# Shaping a helical minibinder against an mCpol domain

The starting design was an 86-residue helical minibinder set against an mCpol domain-containing protein from Microbacteriaceae. All structures here were predicted, and each binding outcome was computed from the modelled interface rather than measured.

Target: MNRVNSTGSFLYFDGDDVGAGIELMLLEGDLAGAADLSVRISEAVSLLASSLELEMAAEVVFAAGDEVLARTSLPIIAEDIERLREQFRTRSGLTISCGVAESAGEATRHLHLAKLRGKNRTEVVTIG

Starting design: SVEEDLVEALKQMDDEELVRKHQASFYRALQIIRDKDSDESEEERAEKLRRLASYRQDIEEILEERGQLEDFMEAMEAFIKRLAAQ

Modelled complex:
């Protein structure tokens, strides 16, 4: 069992290439596709937020656009995060990246690392 | 629907994982009840508690269908004793 820490953790999720996906459809004149993708993203974000609250016993700090920030004081299992990222991909058709840390600021930095390291991944604090 | 997807995810979990999710849900409900500093309205807090309770009920129904309710109740009793000792 891989634990993040015992005092609390933040999880920051951000959809991969969501804006680019919608923009491409608009540039191609595919208004129906853009609307469909937007709906799928909205539904996937709603599902992710609910899953964090119910499956991870987390407090959702915000859920907006293609992002969700949450926090929990319970141990985090890496497999739970990966299941939630796969759930987002299945529902939306796009991947999502996640940063995990003891603070929102560090979770944001790890999310940026996830994006830089190829997206579609989780980055967790390993050494301070 | 979101609700259907959440139930489907539960059905994919094994018994040990279901018990852990039930325990986490129970603990979270206690945190909400004990949080005196929340800015949330009474309605918002009540809705969160109802959703957590419904989730725990869904888990219990799945465990019952699998014939595991007696083992689950023993695990839950032990879990509650650990919380009371803290």
């Amino acid at each position: 069992m891989n634990r993040v820490n015992s005092t609390g953790s933040f999880l920051y999720f951000d959809g991969d290439d969501v804006g680019a996906g919608i923009e491409l459809m608009l540039l191609e004149g595919d208004l129906a596709g853009a609307a469909d993708l937007s709906v799928r993203i909205s539904e996937a974000v709603s599902l992710l937020a609910s899953s964090l609250e119910l499956e991870m016993a987390a407090e959702v700090v915000f859920a907006a656009g293609d992002e969700v920030l949450a926090r929990t004081s319970l141990p985090i299992i890496a497999e739970d995060i990966e299941r939630l990222r796969e759930q987002f991909r299945t529902r939306s058709g796009l991947t999502i990246s996640c940063g995990v840390a003891e603070s929102a600021g560090e979770a944001t930095r790890h999310l940026h690392l996830a994006k830089l390291r190829g997206k579609n991944r989780t980055e967790v604090v390993t050494i301070g | 629907s979101v609700e259907e997807d959440l139930v489907e995810a539960l059905k994919q979990m094994d018994d040990e994982e279901l018990v852990r999710k039930h325990q986490a849900s129970f603990y979270r409900a206690l945190q909400i009840i004990r949080d005196k500093d929340s800015d949330e309205s009474e309605e918002e807090r009540a809705e969160k508690l109802r959703r957590l309770a419904s989730y725990r009920q869904d888990i219990e129904e799945i465990l019952e269908e699998r014939g595991q309710l007696e083992d689950f109740m023993e695990a839950m009793e032990a879990f509650i004793k650990r919380l009371a000792a803290q």

Three binder helices met the target. From helix 1, Val2, Asp5 and Leu6 lay along the target helix spanning Ser46 to Ser51, and Asp5 formed a salt bridge with target Arg91. From helix 2, Lys21 bridged to target Asp80 and hydrogen-bonded to the backbone of target Glu55, while Tyr27, Arg28 and Gln31 met target loops at Leu74, Ala57 and Ser73, respectively. From helix 3, Leu52 and Tyr55 covered target Leu54, and Arg51 engaged target Ser50 and Glu53.

Each trial edited the incumbent, the best design up to that point, and was compared with it.

## Trial 1: E17D/K21H

The model suggested that E17D/K21H might render the binder far less potent than the incumbent, and it could not place the variant reliably. Binder Glu17 had sat near the like-charged target Asp80, and aspartate kept that charge. Histidine, shorter than lysine and mostly neutral, probably could not reproduce binder Lys21's bonds to target Asp80 and Glu55, though the edits were not separated.

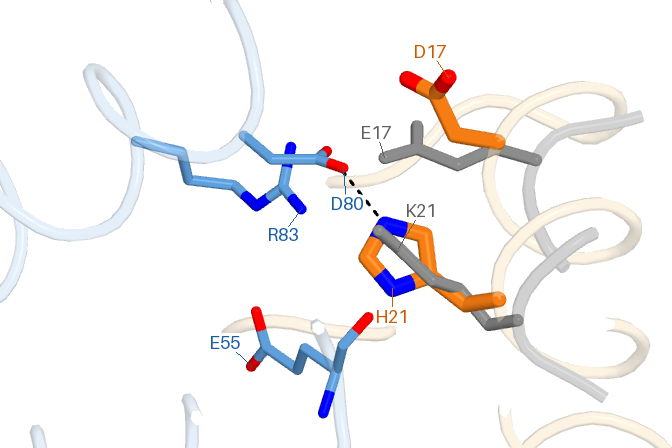
K21H and E17D beside target Glu55, Asp80 and Arg83, with old side chains gray, new ones orange and target residues blue. The close-ups each come from a single predicted structure, whose polar contacts are dashed; some don't hold up in repeat predictions, and the text doesn't count them.

## Trial 2: A9S

As a variant of the incumbent, A9S was a weaker binder in the prediction. Ala9, on binder helix 1, had only grazed target Glu55, whereas serine hydrogen-bonded to it. The contacts did not explain the decline, but a new hydrogen bond was evidently no guarantee of improvement.

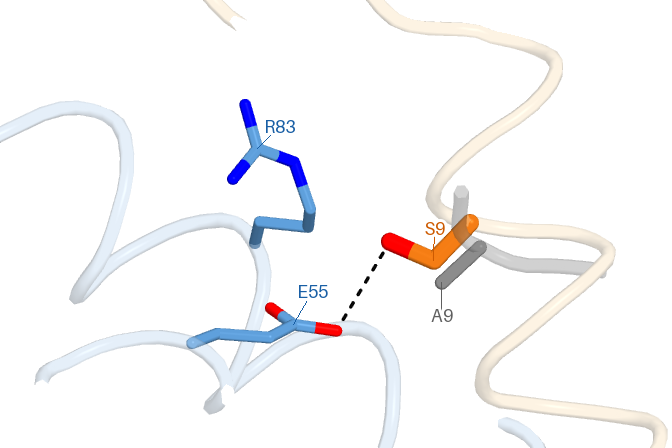
A9S with target Glu55 and Arg83.

## Trial 3: V2G

V2G made predicted binding much weaker, leaving no dependable pose. Binder Val2 had rested against target Ser46 and Leu47. Glycine removed that nonpolar side chain and favors helices poorly, so it may have cost both packing and order at the start of helix 1.

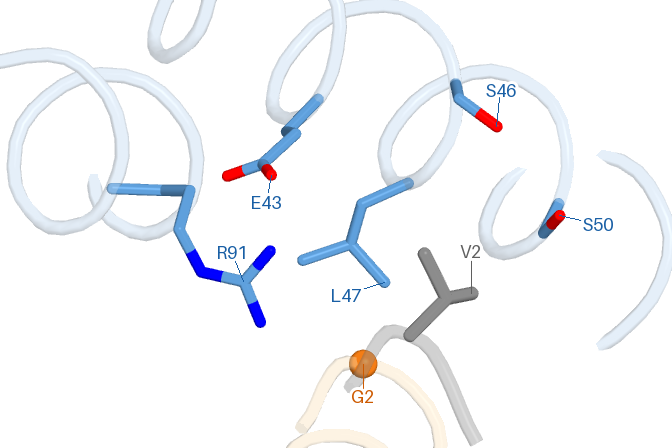
V2G with target Glu43, Ser46, Leu47, Ser50 and Arg91.

## Trial 4: R28Y

For R28Y, the model expected binding to fall sharply, and the variant's position was uncertain. Binder Arg28 had lain against target Ala57, in a loop leading to Glu59. A rigid aromatic ring may have fitted there less well than a flexible, positively charged chain.

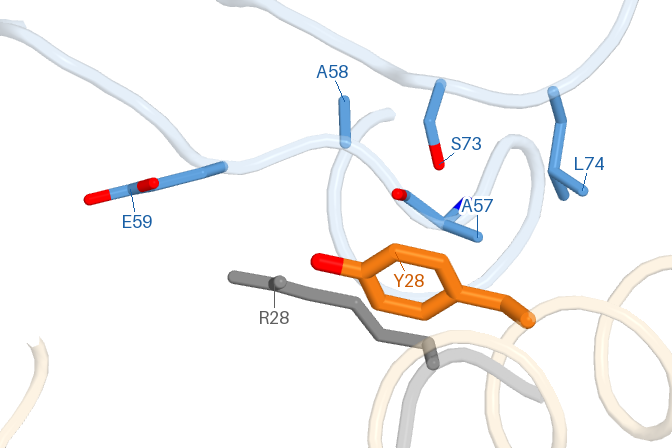
R28Y with target Ala57, Ala58, Glu59, Ser73 and Leu74.

## Trial 5: L6N

With L6N applied, binding was predicted to go down steeply, and no trustworthy complex emerged. Binder Leu6 had nestled against target Leu47, Ser50 and Ser51. Asparagine is similar in size but polar, and burying its amide beside a leucine was probably costly.

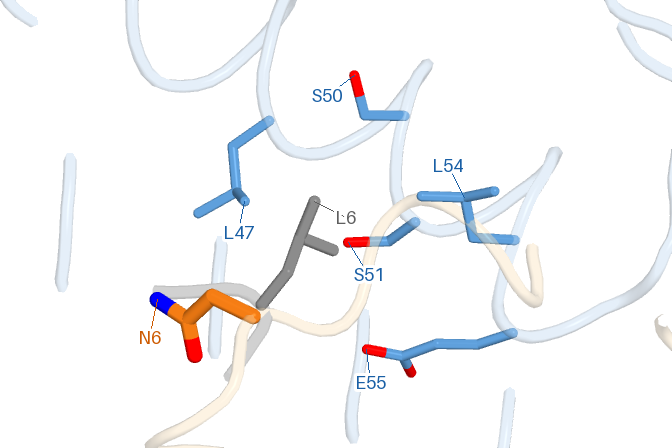
L6N laid onto the earlier design's pose, with target Leu47, Ser50, Ser51, Leu54 and Glu55.

## Trial 6: A9N/E17Q/Y27H/R51E

By the model's estimate, A9N/E17Q/Y27H/R51E might render the binder less potent. Binder Asn9 hydrogen-bonded to target Glu55 and Gln87, Gln17 removed the like-charge pairing with target Asp80, and His27 still covered target Leu74. Binder Glu51, however, gave up arginine's bonds to target Ser50 and Glu53 and put a negative charge beside the latter. That reversal was a plausible cause, though it was not isolated.

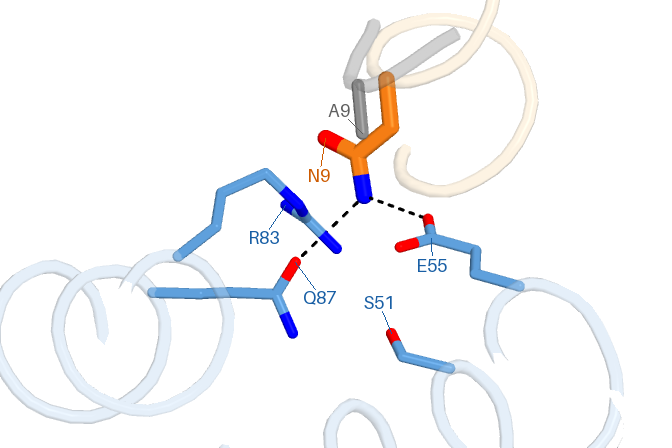
A9N with target Ser51, Glu55, Arg83 and Gln87.

## Trial 7: L6I

The L6I variant was computed to be a stronger binder and became the incumbent. Binder residue 6 kept its contact with target Ser50 but traded Leu47 and Ser51 for Leu54. Set beside the asparagine result, this suggested that the site favored a nonpolar side chain, with isoleucine's branching giving the better fit.

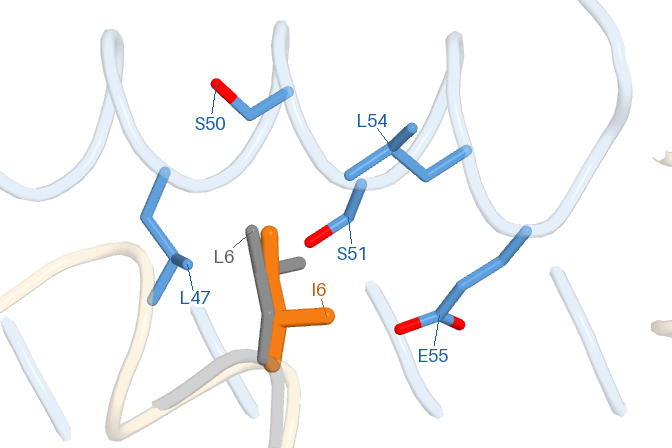
L6I with target Leu47, Ser50, Ser51, Leu54 and Glu55.

## Trial 8: V7L

V7L made predicted binding essentially no different and was not kept. Neither side chain at this position on binder helix 1 engaged the target consistently. Binder Lys21 lost its hydrogen bond to the target Glu55 backbone, with no evident penalty.

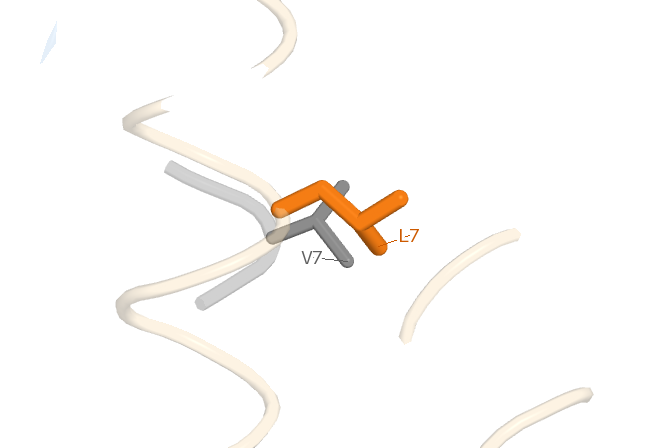
V7L, with no target residue close enough to be drawn.

## Trial 9: A9G/R20K/A24G/R28H

For A9G/R20K/A24G/R28H, the model expected binding to fall a long way and found no convincing placement. Binder Ala9, Arg20 and Ala24 had only brushed the target, while Arg28 had lain against target Ala57. Two new glycines may have loosened helices 1 and 2, and histidine again put a ring at position 28, but their effects could not be separated.

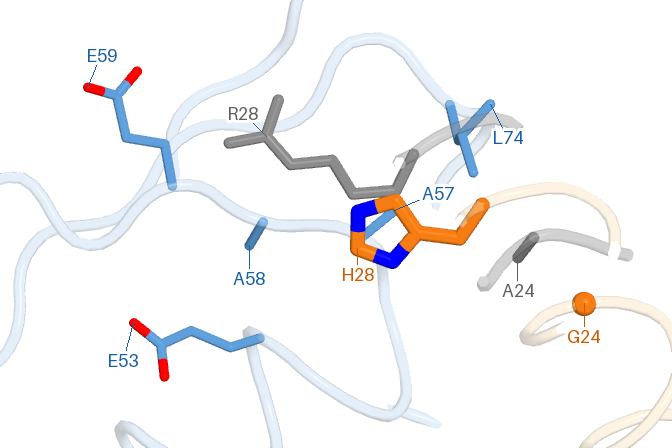
R28H and A24G with target Glu53, Ala57, Ala58, Glu59 and Leu74.

## Trial 10: D39S

With D39S applied, predicted binding stayed about flat, and the incumbent stood. The residue lay in a binder loop clear of the target, so removing its charge presumably mattered little.

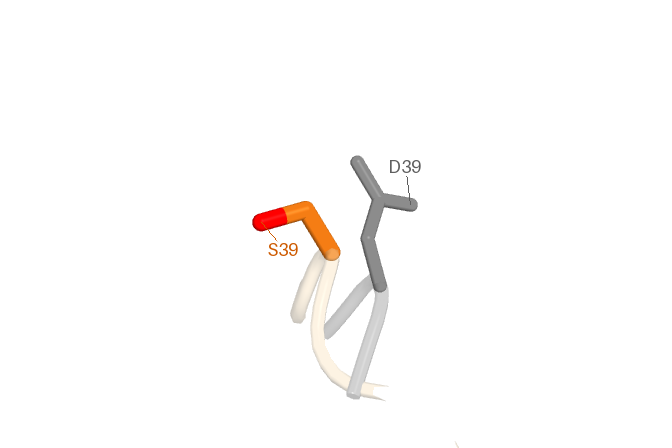
D39S, with no target residue near enough to appear.

## Trial 11: A9S/F26Y/I80K/R82E

The model indicated that A9S/F26Y/I80K/R82E might render the binder more potent, and all four edits were carried forward. Binder Ser9 again hydrogen-bonded to target Glu55. Binder Tyr26 on helix 2 and Lys80 on helix 4 made no lasting target contact, and Glu82 only skimmed target Asn2. Since A9S alone had lowered predicted binding in an earlier background, its bond could not simply be credited, and the gain remained unexplained.

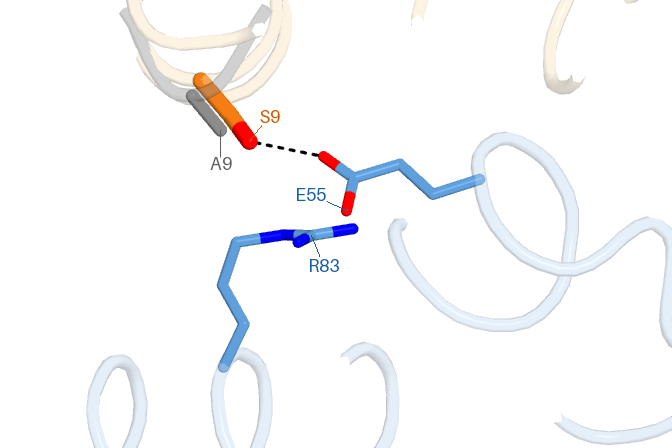
A9S with target Glu55 and Arg83.

## Trial 12: R51M

As a variant of the new incumbent, R51M was a weaker binder in the model. Binder residue 51 exchanged its salt bridge to target Glu53 for nonpolar contact with target Leu54, and binder Arg20 settled against target Ile77. The added packing apparently did not repay the lost charge pair.

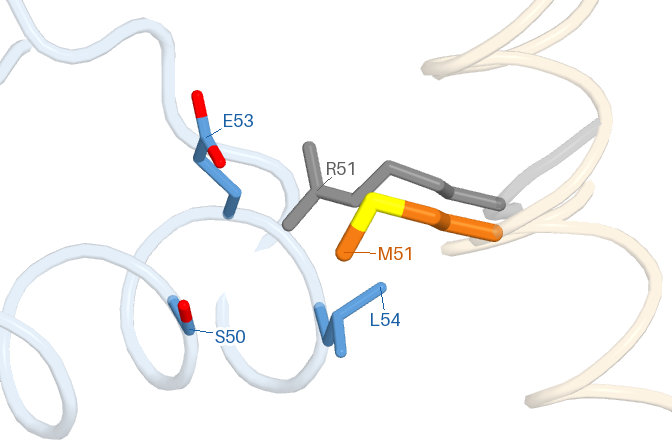
R51M with target Ser50, Glu53 and Leu54.

## Trial 13: Y27L/R51K/L52A/E82H

Y27L/R51K/L52A/E82H made computed binding far weaker. Binder Leu27 kept tyrosine's contact with target Leu74 but not with Val4. Binder Lys51, although positive, did not preserve the bridge to target Glu53, and both it and Ala52 merely brushed target Leu54. Binder His82 stood clear of the target, and Ser9 lost its hydrogen bond. Several losses probably added up.

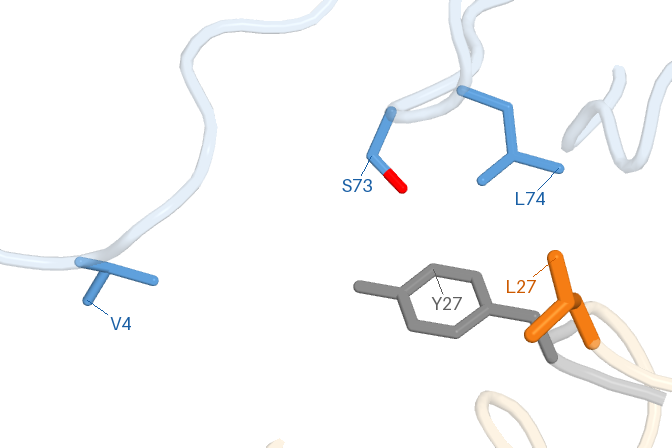
Y27L with target Val4, Ser73 and Leu74.

## Trial 14: D5Y/L52Y

For D5Y/L52Y, the model expected binding to hold roughly level, so neither edit was kept. Binder Tyr5 lost aspartate's salt bridge to target Arg91, but stayed against target Leu47 and hydrogen-bonded to target Gln87. Binder Tyr52 covered target Glu53 and Leu54, which leucine had only grazed, and bonded to the Glu53 backbone. Gains and losses may have cancelled.

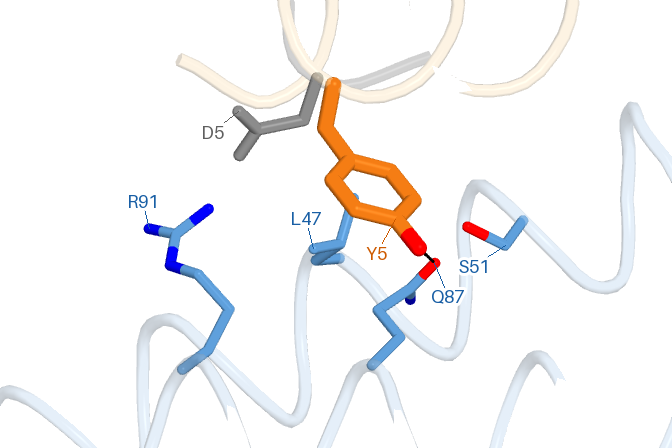
D5Y with target Leu47, Ser51, Gln87 and Arg91.

## Trial 15: E17K/L52P/Y55K/E82I

With E17K/L52P/Y55K/E82I applied, predicted binding went down heavily, and the pose could not be trusted. Binder Glu17 had bridged to target Arg83 as well as lying near target Asp80, so reversing its charge was no simple remedy. Proline probably disrupted binder helix 3, and lysine removed the ring that had covered target Leu54 and Glu55. Binder Glu82 had been marginal. No single edit could be blamed.

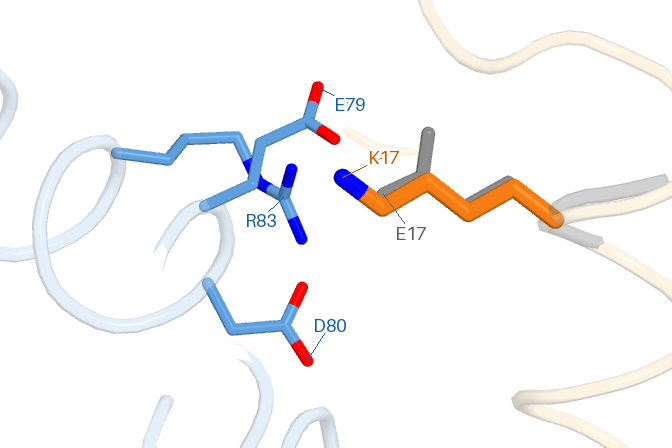
E17K laid onto the earlier design's pose, with target Glu79, Asp80 and Arg83.

## Trial 16: K21R/L52M

The prediction was that K21R/L52M might render the binder much less potent. Binder Arg21 kept lysine's bonds to target Asp80 and the Glu55 backbone but no longer packed against Glu55, while Met52 pressed on target Leu54. The pose shifted: binder Asp5 lost target Leu47 and Arg91, and Ile6 moved from target Leu54 to Glu55. Helix 2 gained contacts with target Leu74 and Glu59, apparently too little to compensate. Either edit could have prompted the shift.

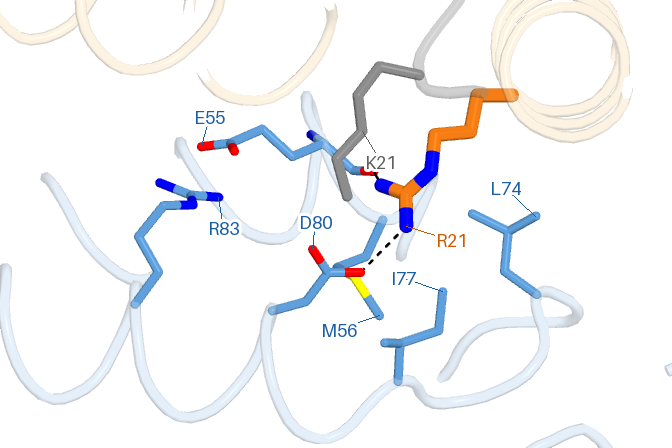
K21R with target Glu55, Met56, Leu74, Ile77, Asp80 and Arg83.

## Trial 17: D15N/Y55F

The D15N/Y55F variant was a stronger binder in the prediction and became the incumbent. Binder Asn15, like the aspartate before it, stayed off the target, and Phe55 covered target Leu54 and Glu55 as tyrosine had. Binder Arg20 gained contact with target Ile77 and a salt bridge to target Asp80, and Leu52 closed onto target Leu54 as Ile6 left it. Binder Ser9 and Lys21 lost their hydrogen bonds to target Glu55. Removing the hydroxyl may have let the interface settle better, though neither edit was tested alone.

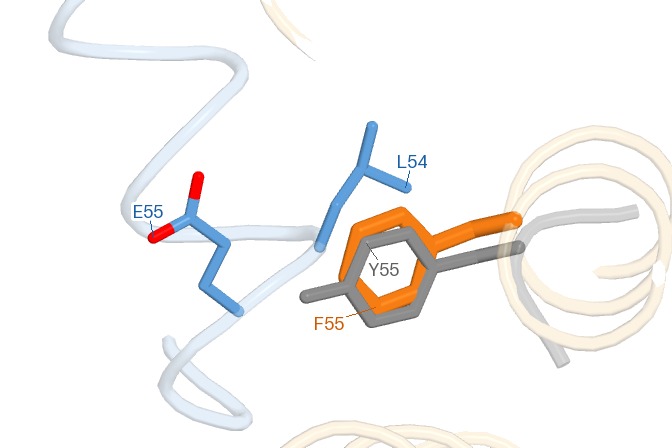
Y55F with target Leu54 and Glu55.

## Trial 18: R51M/K81A

R51M/K81A made modelled binding weaker. Binder Arg51 had bonded to target Ser50 and Glu53, whereas methionine only skimmed target Leu54. Binder residue 81, on helix 4, was out of contact in both forms. Together with trial 12, this pointed to the loss of arginine.

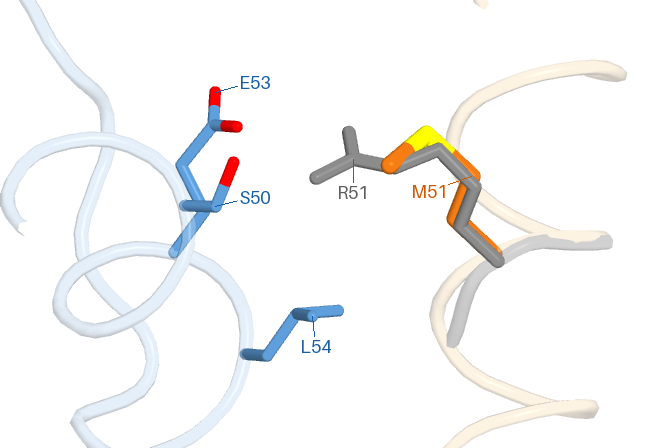
R51M with target Ser50, Glu53 and Leu54.

## Trial 19: F72L

For F72L, the model expected binding to hold about steady, and the incumbent stood. Neither residue at this site on binder helix 4 engaged the target, and the smaller nonpolar side chain seemed to be tolerated.

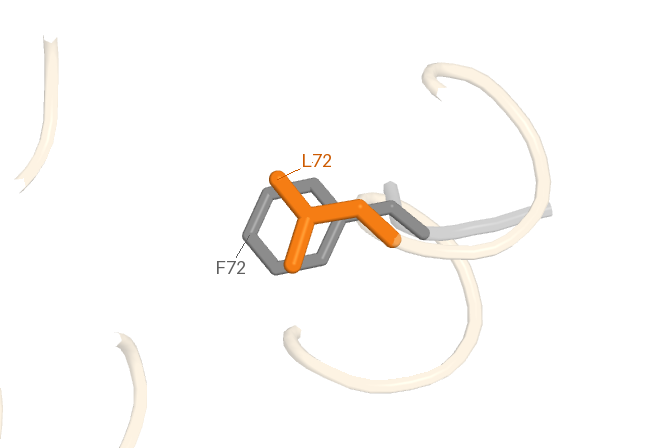
F72L, with no target residue within drawing range.

## The final design and what the target favored

The best design was that of trial 17, carrying L6I/A9S/D15N/F26Y/Y55F/I80K/R82E. Its interface was modelled with confidence, and its predicted binding was far stronger than the starting design's.

Final design: SVEEDIVESLKQMDNEELVRKHQASYYRALQIIRDKDSDESEEERAEKLRRLASFRQDIEEILEERGQLEDFMEAMEAFKKELAAQ

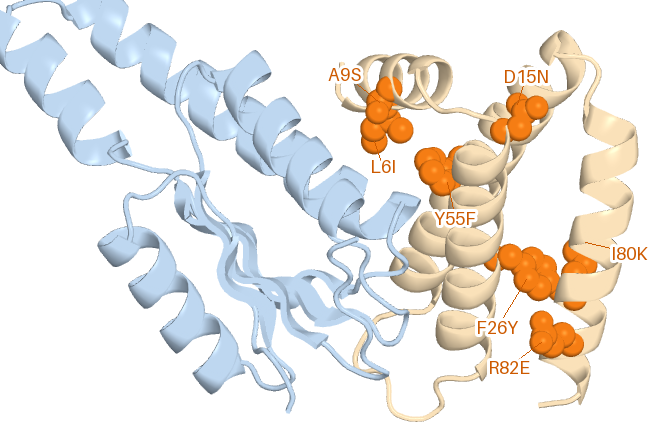
The whole final complex, with the target pale blue, the binder pale orange and side chains that differ from the start as orange spheres.

The predictions favored nonpolar cover for the target helix bearing Leu47 and Leu54: valine at binder position 2, isoleucine at 6, leucine at 52 and an aromatic ring at 55, phenylalanine in the best design. Around this patch they favored well-placed positive charges, most clearly binder Arg51 facing target Glu53, along with Arg20 and Lys21 at target Asp80. Binder Arg28 lay along target Ala57 and Glu59, while Tyr27 and Gln31 held the target loop at Ser73 and Leu74. Binder Asp5 paired with target Arg91, though tyrosine was tolerated there alongside L52Y.

The predictions disfavored glycine at binder position 2, asparagine at 6, a ring at 28 and every tested replacement of Arg51. Variants that altered Lys21 or put glycines or proline within the contacting helices also fared poorly, though always with other edits present. Single edits away from the interface changed little, and added hydrogen bonds did not reliably raise predicted binding.